# Substitutions in an antibody Fv modelled against UPF0235 protein A2X81_18265

An arginine flanked by lysines marked the site on the target, the bacterial UPF0235 protein A2X81_18265. It lay on a strand, just beyond a loop of mostly small and polar residues.

Target sequence: MPPYLTTLADGAVLLHMYVQPKASKSRIVGLYDGCLKLAVAAPPVDGKANEEVVRFLSRLLGIPGRNIALHSGAQSKRKKIRIEAACDDVLDKIEKILASVSS

Starting Fv: VH: QVQLVQSGAEVKKPGASVKVSCKASGYTFTDHYMEWVRQAPRQGLEWMGEIDPKDGETRLNQKFKDRVTMTRDTSTSTVYMELSSLRSEDTAVYYCARLNYTGALDYWGQGTLVTVSS VL: DIVMTQTPLSLSVTPGQPASISCRSSQSLSDDDGYAELYWYLHKPGQPPQLLIYEVSKRASGVPDRFSGSGSGTDFTLKISRVEAEDVGVYYCMQNSHIPITFGGGTKVEIK

Computed backbone of the complex, before any changes:
């Protein structure tokens, strides 16, 4: 299990993210200090960055937005995101994405 | 206004443990990670670890991993740092500090002096 | 661990004169966008440390504009354009790009 994913007792997955706001375009940057680094096209105010994280992950992973929520780190760049999906499915998708952004 | 209030000074013997508390007020306790930083006499600042108050998960400086435990109580908005197997070199002022969205330690507790002497 | 090296170790400054403090990291703190998690704190005797500068160059609330930060990559600088008596203390740089969070060794600033 990579450091950016953990499982919860109820079977949901926690995704450990480092979120950089104010990007021109939302994108996965790569790994950063045990987290999945995400640049988001949103300001860091009024929960805008948190909302964009959920929206972006929903599109990226093909998981309904209602199954993705901020777990912790509302006032931190280092966030944990709860994803109600199978761990292996989330892991496989993220590993393919990371392979595509490697340089 | 944000305030972090720590427990009082302690004197301990080598081999004992100490538990320092840090009570937060003036903000939503579970929104911000809490850091612990210490300063030994005539030395610089040393980061010990952090706790996510939402779920109690910690990230610890490897130097202290086997001797430090960090916990929290959300009902009292309080974090705790316990350092075991104390040595004389653990004599220091221990600070809690709040992490903000920029990655800075924006508010600090008043500090807790822990003296370890035989 | 990222080692943060500050120079000088101490400064004795005539009031009203400028001061400059250097902080160098053992590896780059800047990302591809030029963003770096580099911070400056002032530790006055009898008080906890206080945040001066966040994200290299941004002043914290209430910090006078005589304080400025700059730098990128591995080399960062804090400048005080005119040192005042209230600026006495030990200055620390801090990085939060990589765990563990690490601080520079400190620069003591005093008035001569």
């Amino acid at each position: 299990m990579p450091p950016y994913l953990t499982t919860l007792a109820d079977g949901a997955v926690l995704l450990h993210m480092y979120v950089q706001p104010k990007a021109s375009k939302s994108r996965i940057v790569g790994l950063y200090d045990g987290c999945l680094k995400l640049a988001v096209a949103a300001p860091p105010v009024d929960g805008k960055a948190n909302e964009e994280v959920v929206r972006f992950l929903s599109r990226l992973l093909g998981i309904p937005g209602r199954n993705i929520a901020l777990h912790s780190g509302a006032q931190s760049k280092r966030k944990k995101i709860r994803i109600e999906a199978a761990c292996d499915d989330v892991l496989d998708k993220i590993e393919k994405i990371l392979a595509s952004v490697s340089s | 206004q944000v305030q972090l209030v720590q427990s009082g000074a302690e004197v301990k013997k080598p081999g004992a443990s100490v538990k320092v508390s840090c009570k937060a007020s003036g903000y939503t306790f579970t929104d911000h990670y809490m850091e612990w930083v210490r300063q030994a006499p005539r030395q610089g600042l040393e980061w010990m670890g952090e706790i996510d108050p939402k779920d109690g998960e910690t990230r610890l400086n490897q130097k202290f991993k086997d001797r430090v435990t960090m916990t929290r109580d959300t009902s009292t908005s309080t974090v705790y740092m316990e350092l075991s197997s104390l040595r004389s070199e653990d004599t220091a002022v221990y600070y809690c500090a709040r992490l903000n969205y920029t990655g800075a330690l924006d508010y600090w507790g008043q500090g807790t002096l822990v003296t370890v002497s035989s | 661990d990222i080692v943060m090296t500050q120079t000088p170790l101490s400064l004795s400054v005539t009031p009203g004169q400028p001061a400059s403090i250097s902080c160098r990291s053992s590896q780059s703190l800047s990302d591809d966008d030029g963003y770096a998690e580099l911070y400056w704190y002032l530790h006055k005797p009898g008080q906890p440390p206080q945040l001066l500068i966040y994200e290299v160059s941004k002043r914290a609330s209430g910090v006078p504009d005589r304080f400025s930060g700059s730098g990128s990559g591995t080399d960062f600088t804090l400048k005080i354009s005119r040192v005042e008596a209230e600026d006495v203390g030990v200055y620390y740089c801090m990085q939060n790009s990589h765990i563990p969070i690490t601080f520079g060794g400190g620069t003591k600033v005093e008035i001569k």

All structures and effects on binding were computed from a model's assessment of the interface, not measured. Numbering is sequential along each chain; binder residues carry VH or VL, and residues without a chain label belong to the target. Each mutant was compared with its parent, the best design up to that point.

Initially, VH Glu50 formed a salt bridge with target Arg78, and other CDR-H2 carboxylates surrounded Lys80. CDR-H1 and CDR-H3 met the loop at Gln75, while VL reached Tyr18, Tyr32 and Lys77.

## VH K54S + VH Y101W + VL E37Y

This mutant was far less likely to bind, by the model. In the parent, VH Lys54 hydrogen-bonded to the His71 backbone, VH Tyr101 lay against Pro44 and Gln75, and VL Glu37 hydrogen-bonded to Tyr18. The larger rings may have crowded the interface, but the mutant could not be placed reliably, leaving the cause unresolved.

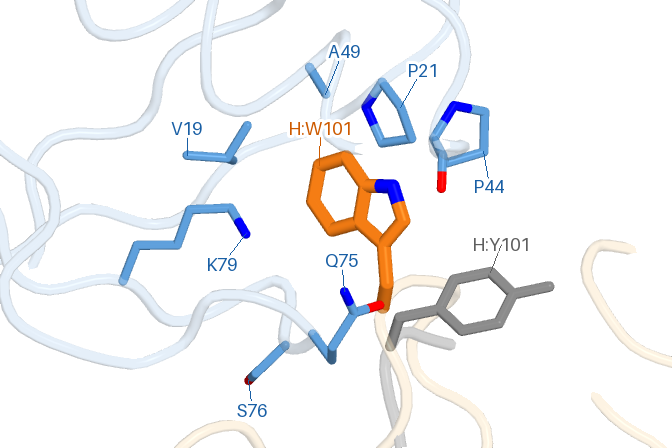
VH Y101W near target Pro44, Gln75 and Ser76, with the old side chain gray, the new one orange and target residues blue. The close-ups each come from a single predicted structure, whose polar contacts are dashed; the discussion ignores those that don't recur across predictions.

## VH Y101F + VL S97T + VL H98I

These substitutions were expected to reduce affinity. VH Phe101 kept the tyrosine's contacts, VL Thr97 rested against Tyr32 without the former backbone hydrogen bond, and VL Ile98 only grazed Asp33. VL Glu55 lost its salt bridge to Lys77, although VH Glu35 gained one to Arg78. These mixed changes singled out no substitution.

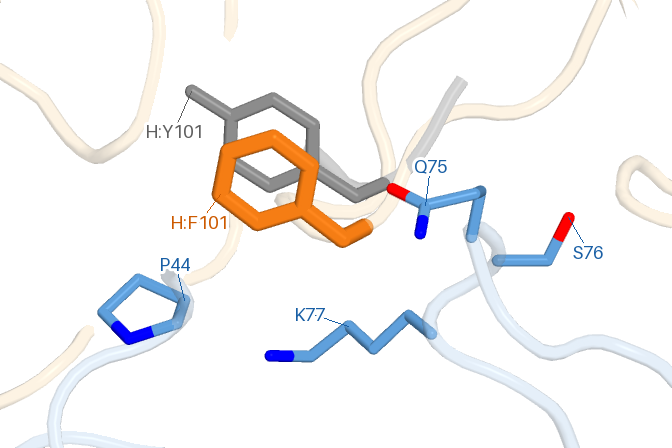
VH Y101F beside target Pro44, Gln75, Ser76 and Lys77.

## VH Y101T + VL Y35D + VL H98I

The mutant was comparable to the parent by the score and was not retained. VH Thr101 kept the backbone hydrogen bond to Gln75 but no longer reached Pro44. VL Asp35 gave up the tyrosine's contacts with Gln20 and Lys77, and VL Ile98 stayed peripheral. Neither tyrosine appeared essential in this setting.

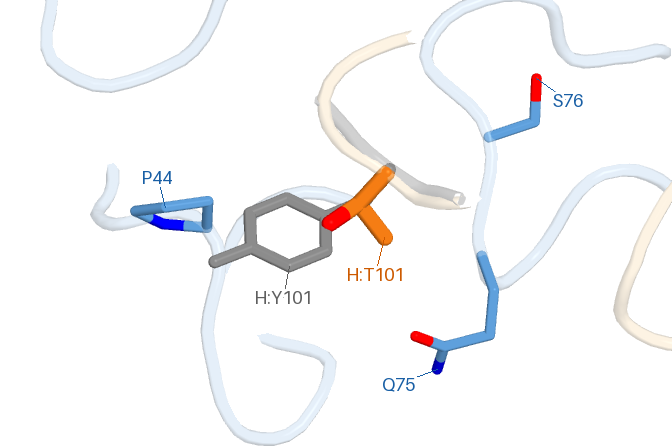
VH Y101T with target Pro44, Gln75 and Ser76.

## VH L99D + VH Y101M + VL Y35E

This combination was expected to be a stronger binder and became the parent. In CDR-H3, VH Leu99 had only skimmed the target, whereas the aspartate hydrogen-bonded to Ser76, plausibly a better match for this polar, basic region. The flexible VH Met101 preserved contacts with Pro44 and Gln75 and added Ser76, while VH Asn100 gained a backbone hydrogen bond with Lys77. VL Glu35 lost the tyrosine's bond to Lys77 and scarcely reached Gln20. The contacts pointed toward CDR-H3, although no substitution was isolated.

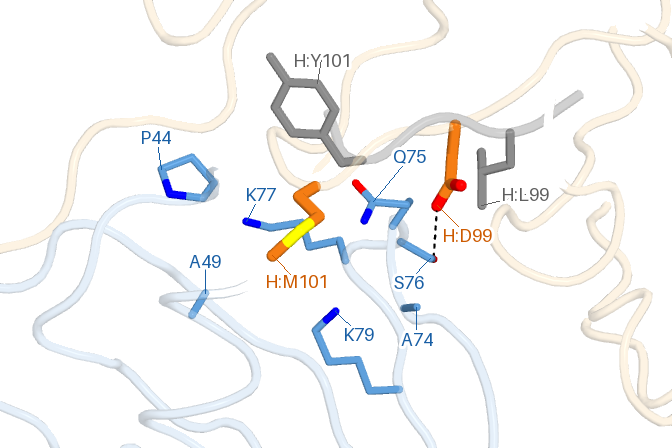
VH Y101M + VH L99D near target Pro44, Gln75, Ser76 and Lys77.

## VH R59W + VH N100Q + VH M101G

A large reduction in affinity was expected for this mutant, which had no dependable modelled orientation. VH Arg59 had formed a salt bridge with Asp33, which tryptophan could not replace. Glycine removed the VH Met101 side chain that met Pro44 and may also have loosened the backbone where VH Asn100 had bonded to Lys77.

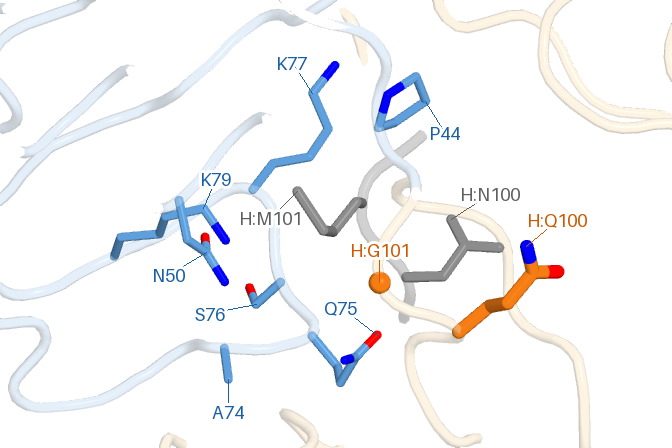
VH M101G + VH N100Q with target Pro44, Gln75, Ser76 and Lys77.

## VH E57W + VH T102V + VL G34D

By the model, this mutant was more likely to bind, and it replaced the parent. VH Trp57 in CDR-H2 exchanged a salt bridge with Lys80 for packing against His16 on a target strand. The charge may have been dispensable because VH Asp52 and VH Asp55 also paired with Lys80. VL Asp34 packed against Gln20, which glycine had hardly reached, while VH Val102, like the threonine, only brushed Lys77.

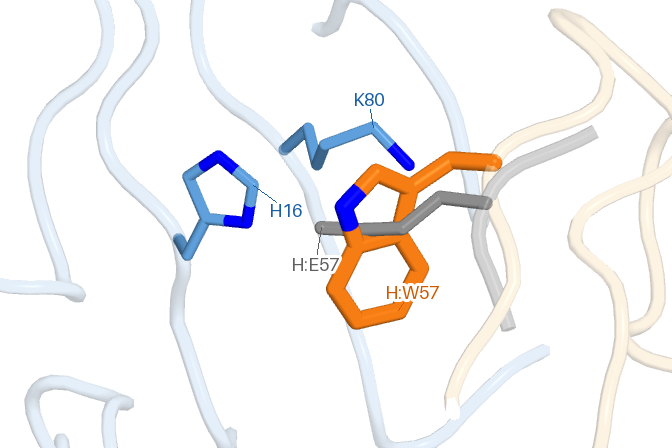
VH E57W beside target His16 and Lys80.

## VH H32Y + VH Y33E + VH N100L

This set was far inferior by the score and gave no trustworthy complex. In the parent, VH His32 rested on Gln75, VH Asn100 bonded to the Lys77 backbone, and VH Tyr33 lay across Ser76 and Arg78 while hydrogen-bonding to Lys80. Glutamate matched the local charge but lacked the ring's broad surface, one possible contribution to the decline.

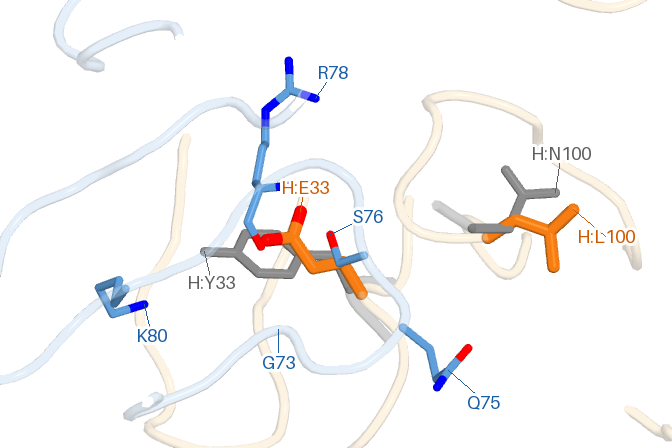
VH Y33E + VH N100L laid onto the parent's pose, near target Ser76, Arg78 and Lys80.

## VL H98Y

VL H98Y alone was expected to give a much weaker binder. In this parent, VL His98 in CDR-L3 made a backbone hydrogen bond to target Tyr32, whereas the replacement made only glancing contact. The larger ring may have displaced the backbone, but the contacts did not fully explain so large an effect.

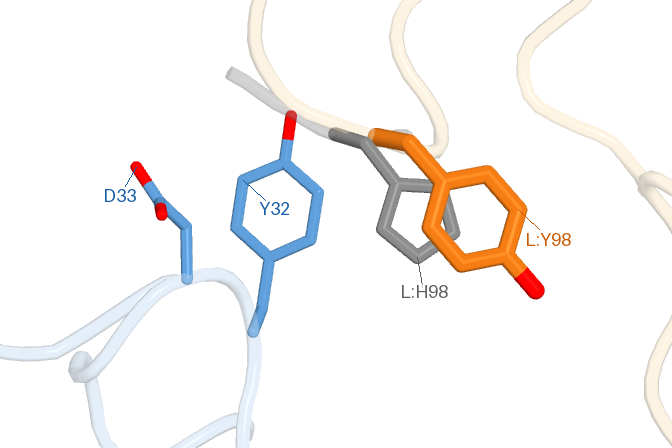
VL H98Y next to target Tyr32 and Asp33.

## VH D99G

The model rated VH D99G less likely to bind. Glycine lost the hydrogen bond and packing with Ser76, and new contacts from VH Tyr33 to Gly73 and Ser76 did not compensate. This single substitution supported a contribution from the aspartate side chain, although added loop flexibility could also have mattered.

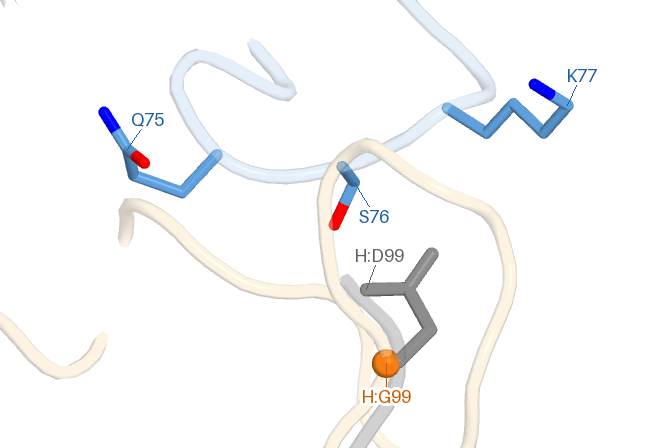
VH D99G with target Gln75, Ser76 and Lys77.

## VH D55Y + VH N100Y + VL H98L

These changes were expected to reduce affinity sharply, and the model found no reliable arrangement. VH D55Y removed a carboxylate that had linked His71 and Lys80. The other substitutions altered residues whose backbones had bonded to Lys77 and Tyr32, so several parts of the interface may have been disturbed together.

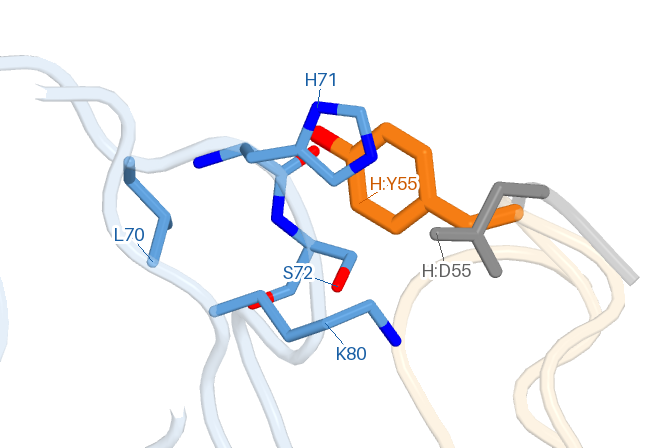
VH D55Y laid onto the parent's pose, near target His71, Ser72 and Lys80.

## VH D99L + VH M101Y + VL D34G

Restoring these starting residues made the Fv far less likely to bind, by the model. Its position on the target became uncertain. The reversions removed the aspartates that had met Ser76 and Gln20 and the methionine that had spanned Pro44, Gln75 and Ser76. Because the starting Fv had accommodated the same residues, their effect probably depended on the surrounding substitutions.

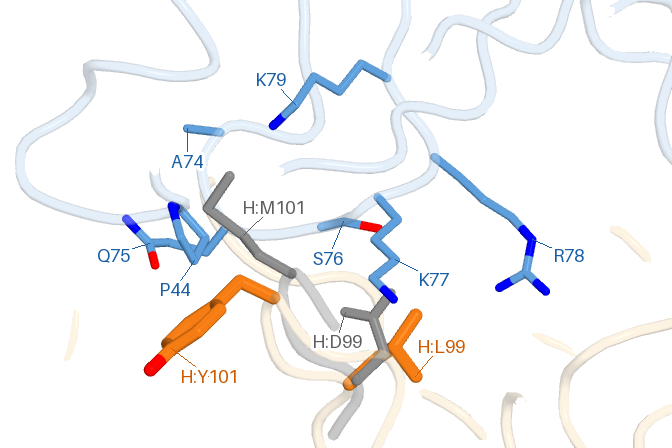
VH M101Y + VH D99L near target Pro44, Gln75, Ser76 and Arg78.

## VH H32A + VH G103Q + VL E37D

The mutant was inferior by the score. VH Ala32 largely withdrew from Gln75, and VH Gln103 found no lasting partner. VL Asp37 kept the salt bridge to Lys77 and traded packing against Tyr18 for a hydrogen bond. VH Met101 also stopped packing against Gln75, suggesting a looser fit around that loop.

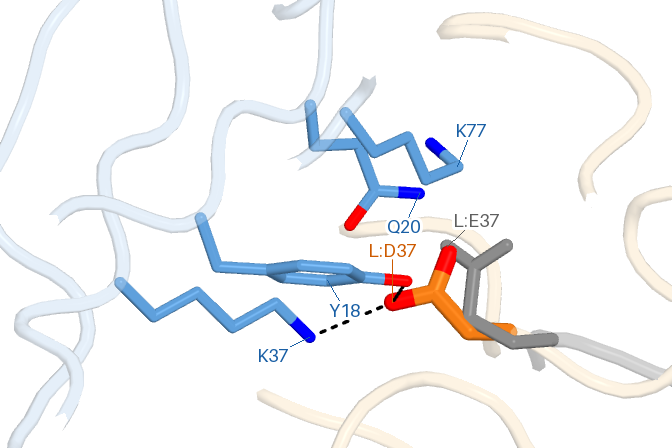
VL E37D among target Tyr18, Gln20, Lys37 and Lys77.

## VH A104S

VH A104S was expected to leave affinity essentially unchanged and was not carried forward. Neither alanine nor serine at this CDR-H3 position made persistent contact, so the added hydroxyl apparently had nothing on the target to engage.

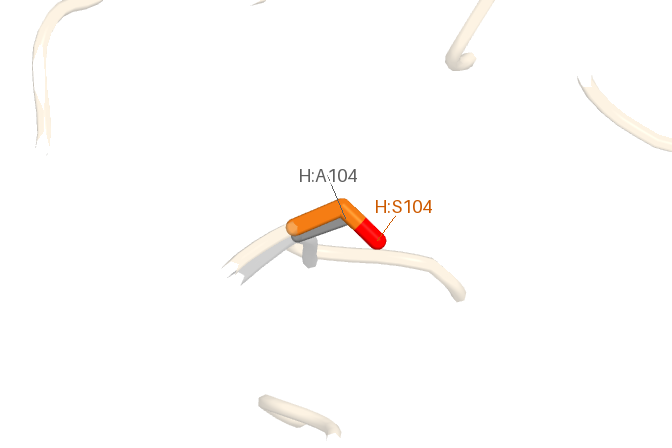
VH A104S, with no target residue close enough to be drawn.

## VL P100T

VL P100T was superior by the score and became the parent. The proline had made no stable contact, and the threonine only grazed Asp33. Elsewhere, VL Ser97 gained a backbone hydrogen bond to Lys37 and VH Asp99 bonded to the Lys77 backbone, while VL Ile99 lost its bond to Asp33. The benefit may have been indirect, with CDR-L3 settling differently once freed from the proline's constraint.

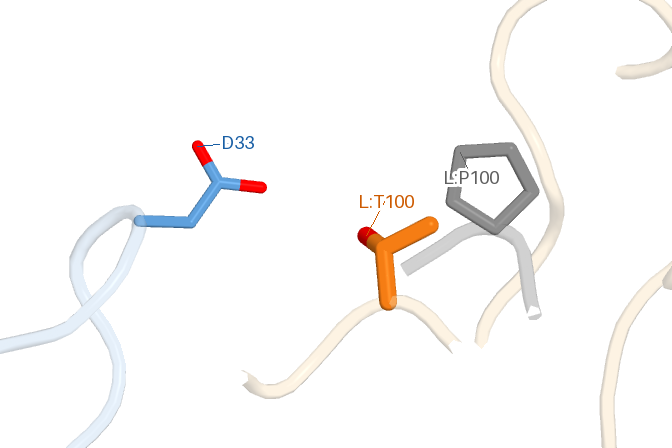
VL P100T near target Asp33.

## VH W57E + VH M101Y + VL D34G

A weaker binder was expected from these reversions. VH Glu57 recovered the Lys80 salt bridge but left His16, and VH Tyr101 kept Pro44 and the Gln75 backbone bond without packing against Gln75 or Ser76. VL Gly34 lost the aspartate's contacts, which in this parent included a salt bridge with Arg27 and a hydrogen bond to the Ser24 backbone. Any of these losses could have contributed.

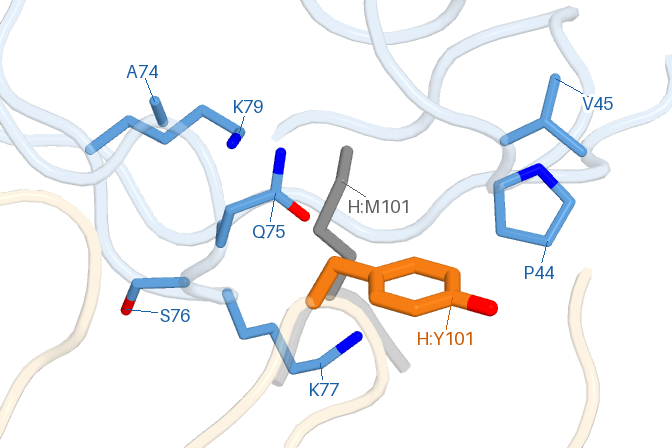
VH M101Y beside target Pro44, Gln75 and Ser76.

## VH N100T + VH V102W + VL N96E

These substitutions were expected to enhance affinity and were retained. VL Asn96 had touched Lys77 and hydrogen-bonded to Arg78; the longer, charged glutamate formed salt bridges with both and hydrogen-bonded to Tyr18. VH Glu35 also gained a salt bridge with Arg78. VH Trp102 lay against Pro44 as the valine had, while VH Thr100 lost the backbone bond to Lys77. Better charge pairing was a plausible explanation, although VL N96E was not tested alone.

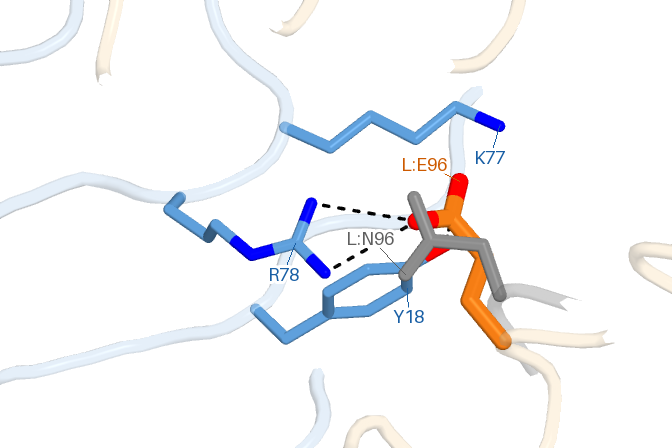
VL N96E with target Tyr18, Lys77 and Arg78.

## The final design and what the predictions favored

The best design combined VH E57W + L99D + N100T + Y101M + T102W with VL G34D + Y35E + N96E + P100T. It was far superior to the starting Fv by the score, and its interface was predicted with confidence.

Final Fv: VH: QVQLVQSGAEVKKPGASVKVSCKASGYTFTDHYMEWVRQAPRQGLEWMGEIDPKDGWTRLNQKFKDRVTMTRDTSTSTVYMELSSLRSEDTAVYYCARDTMWGALDYWGQGTLVTVSS VL: DIVMTQTPLSLSVTPGQPASISCRSSQSLSDDDDEAELYWYLHKPGQPPQLLIYEVSKRASGVPDRFSGSGSGTDFTLKISRVEAEDVGVYYCMQESHITITFGGGTKVEIK

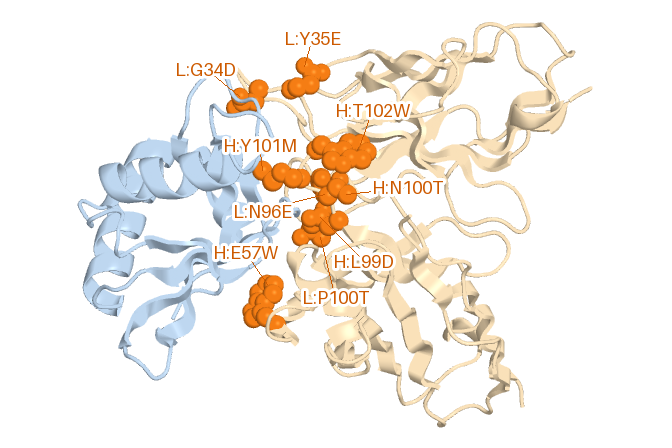
The final complex, with the target pale blue, the binder pale orange and side chains that differ from the start as orange spheres.

The predictions favored carboxylates placed against the target's basic residues. Arg78 was met by VH Glu35, VH Glu50, VH Asp99 and VL Glu96; Lys77 by VL Glu37 and VL Glu96; Lys80 by VH Asp52 and VH Asp55; and Arg27 by VL Asp31 and VL Asp34. Of these, only VH Asp99, which also bonded to Ser76, was supported by a single substitution.

Around these charges, the preferred designs offered close packing: VH His32 on Gln75, aromatic VH Tyr33 on Arg78, VH Trp57 on His16, and flexible VH Met101 between Pro44 and the Gln75 loop. In CDR-L3, VL Ile99 supplied a hydrophobic surface for Tyr18 and Tyr32, and threonine was preferred to proline at VL position 100.

The clearest changes to avoid were tyrosine at VL position 98 and glycine at VH position 99. Replacing VH His32, VH Tyr33, VH Asp55 or VH Arg59, or exchanging VH Met101 for glycine or tyrosine, was also disfavored, although that evidence came only from combined substitutions.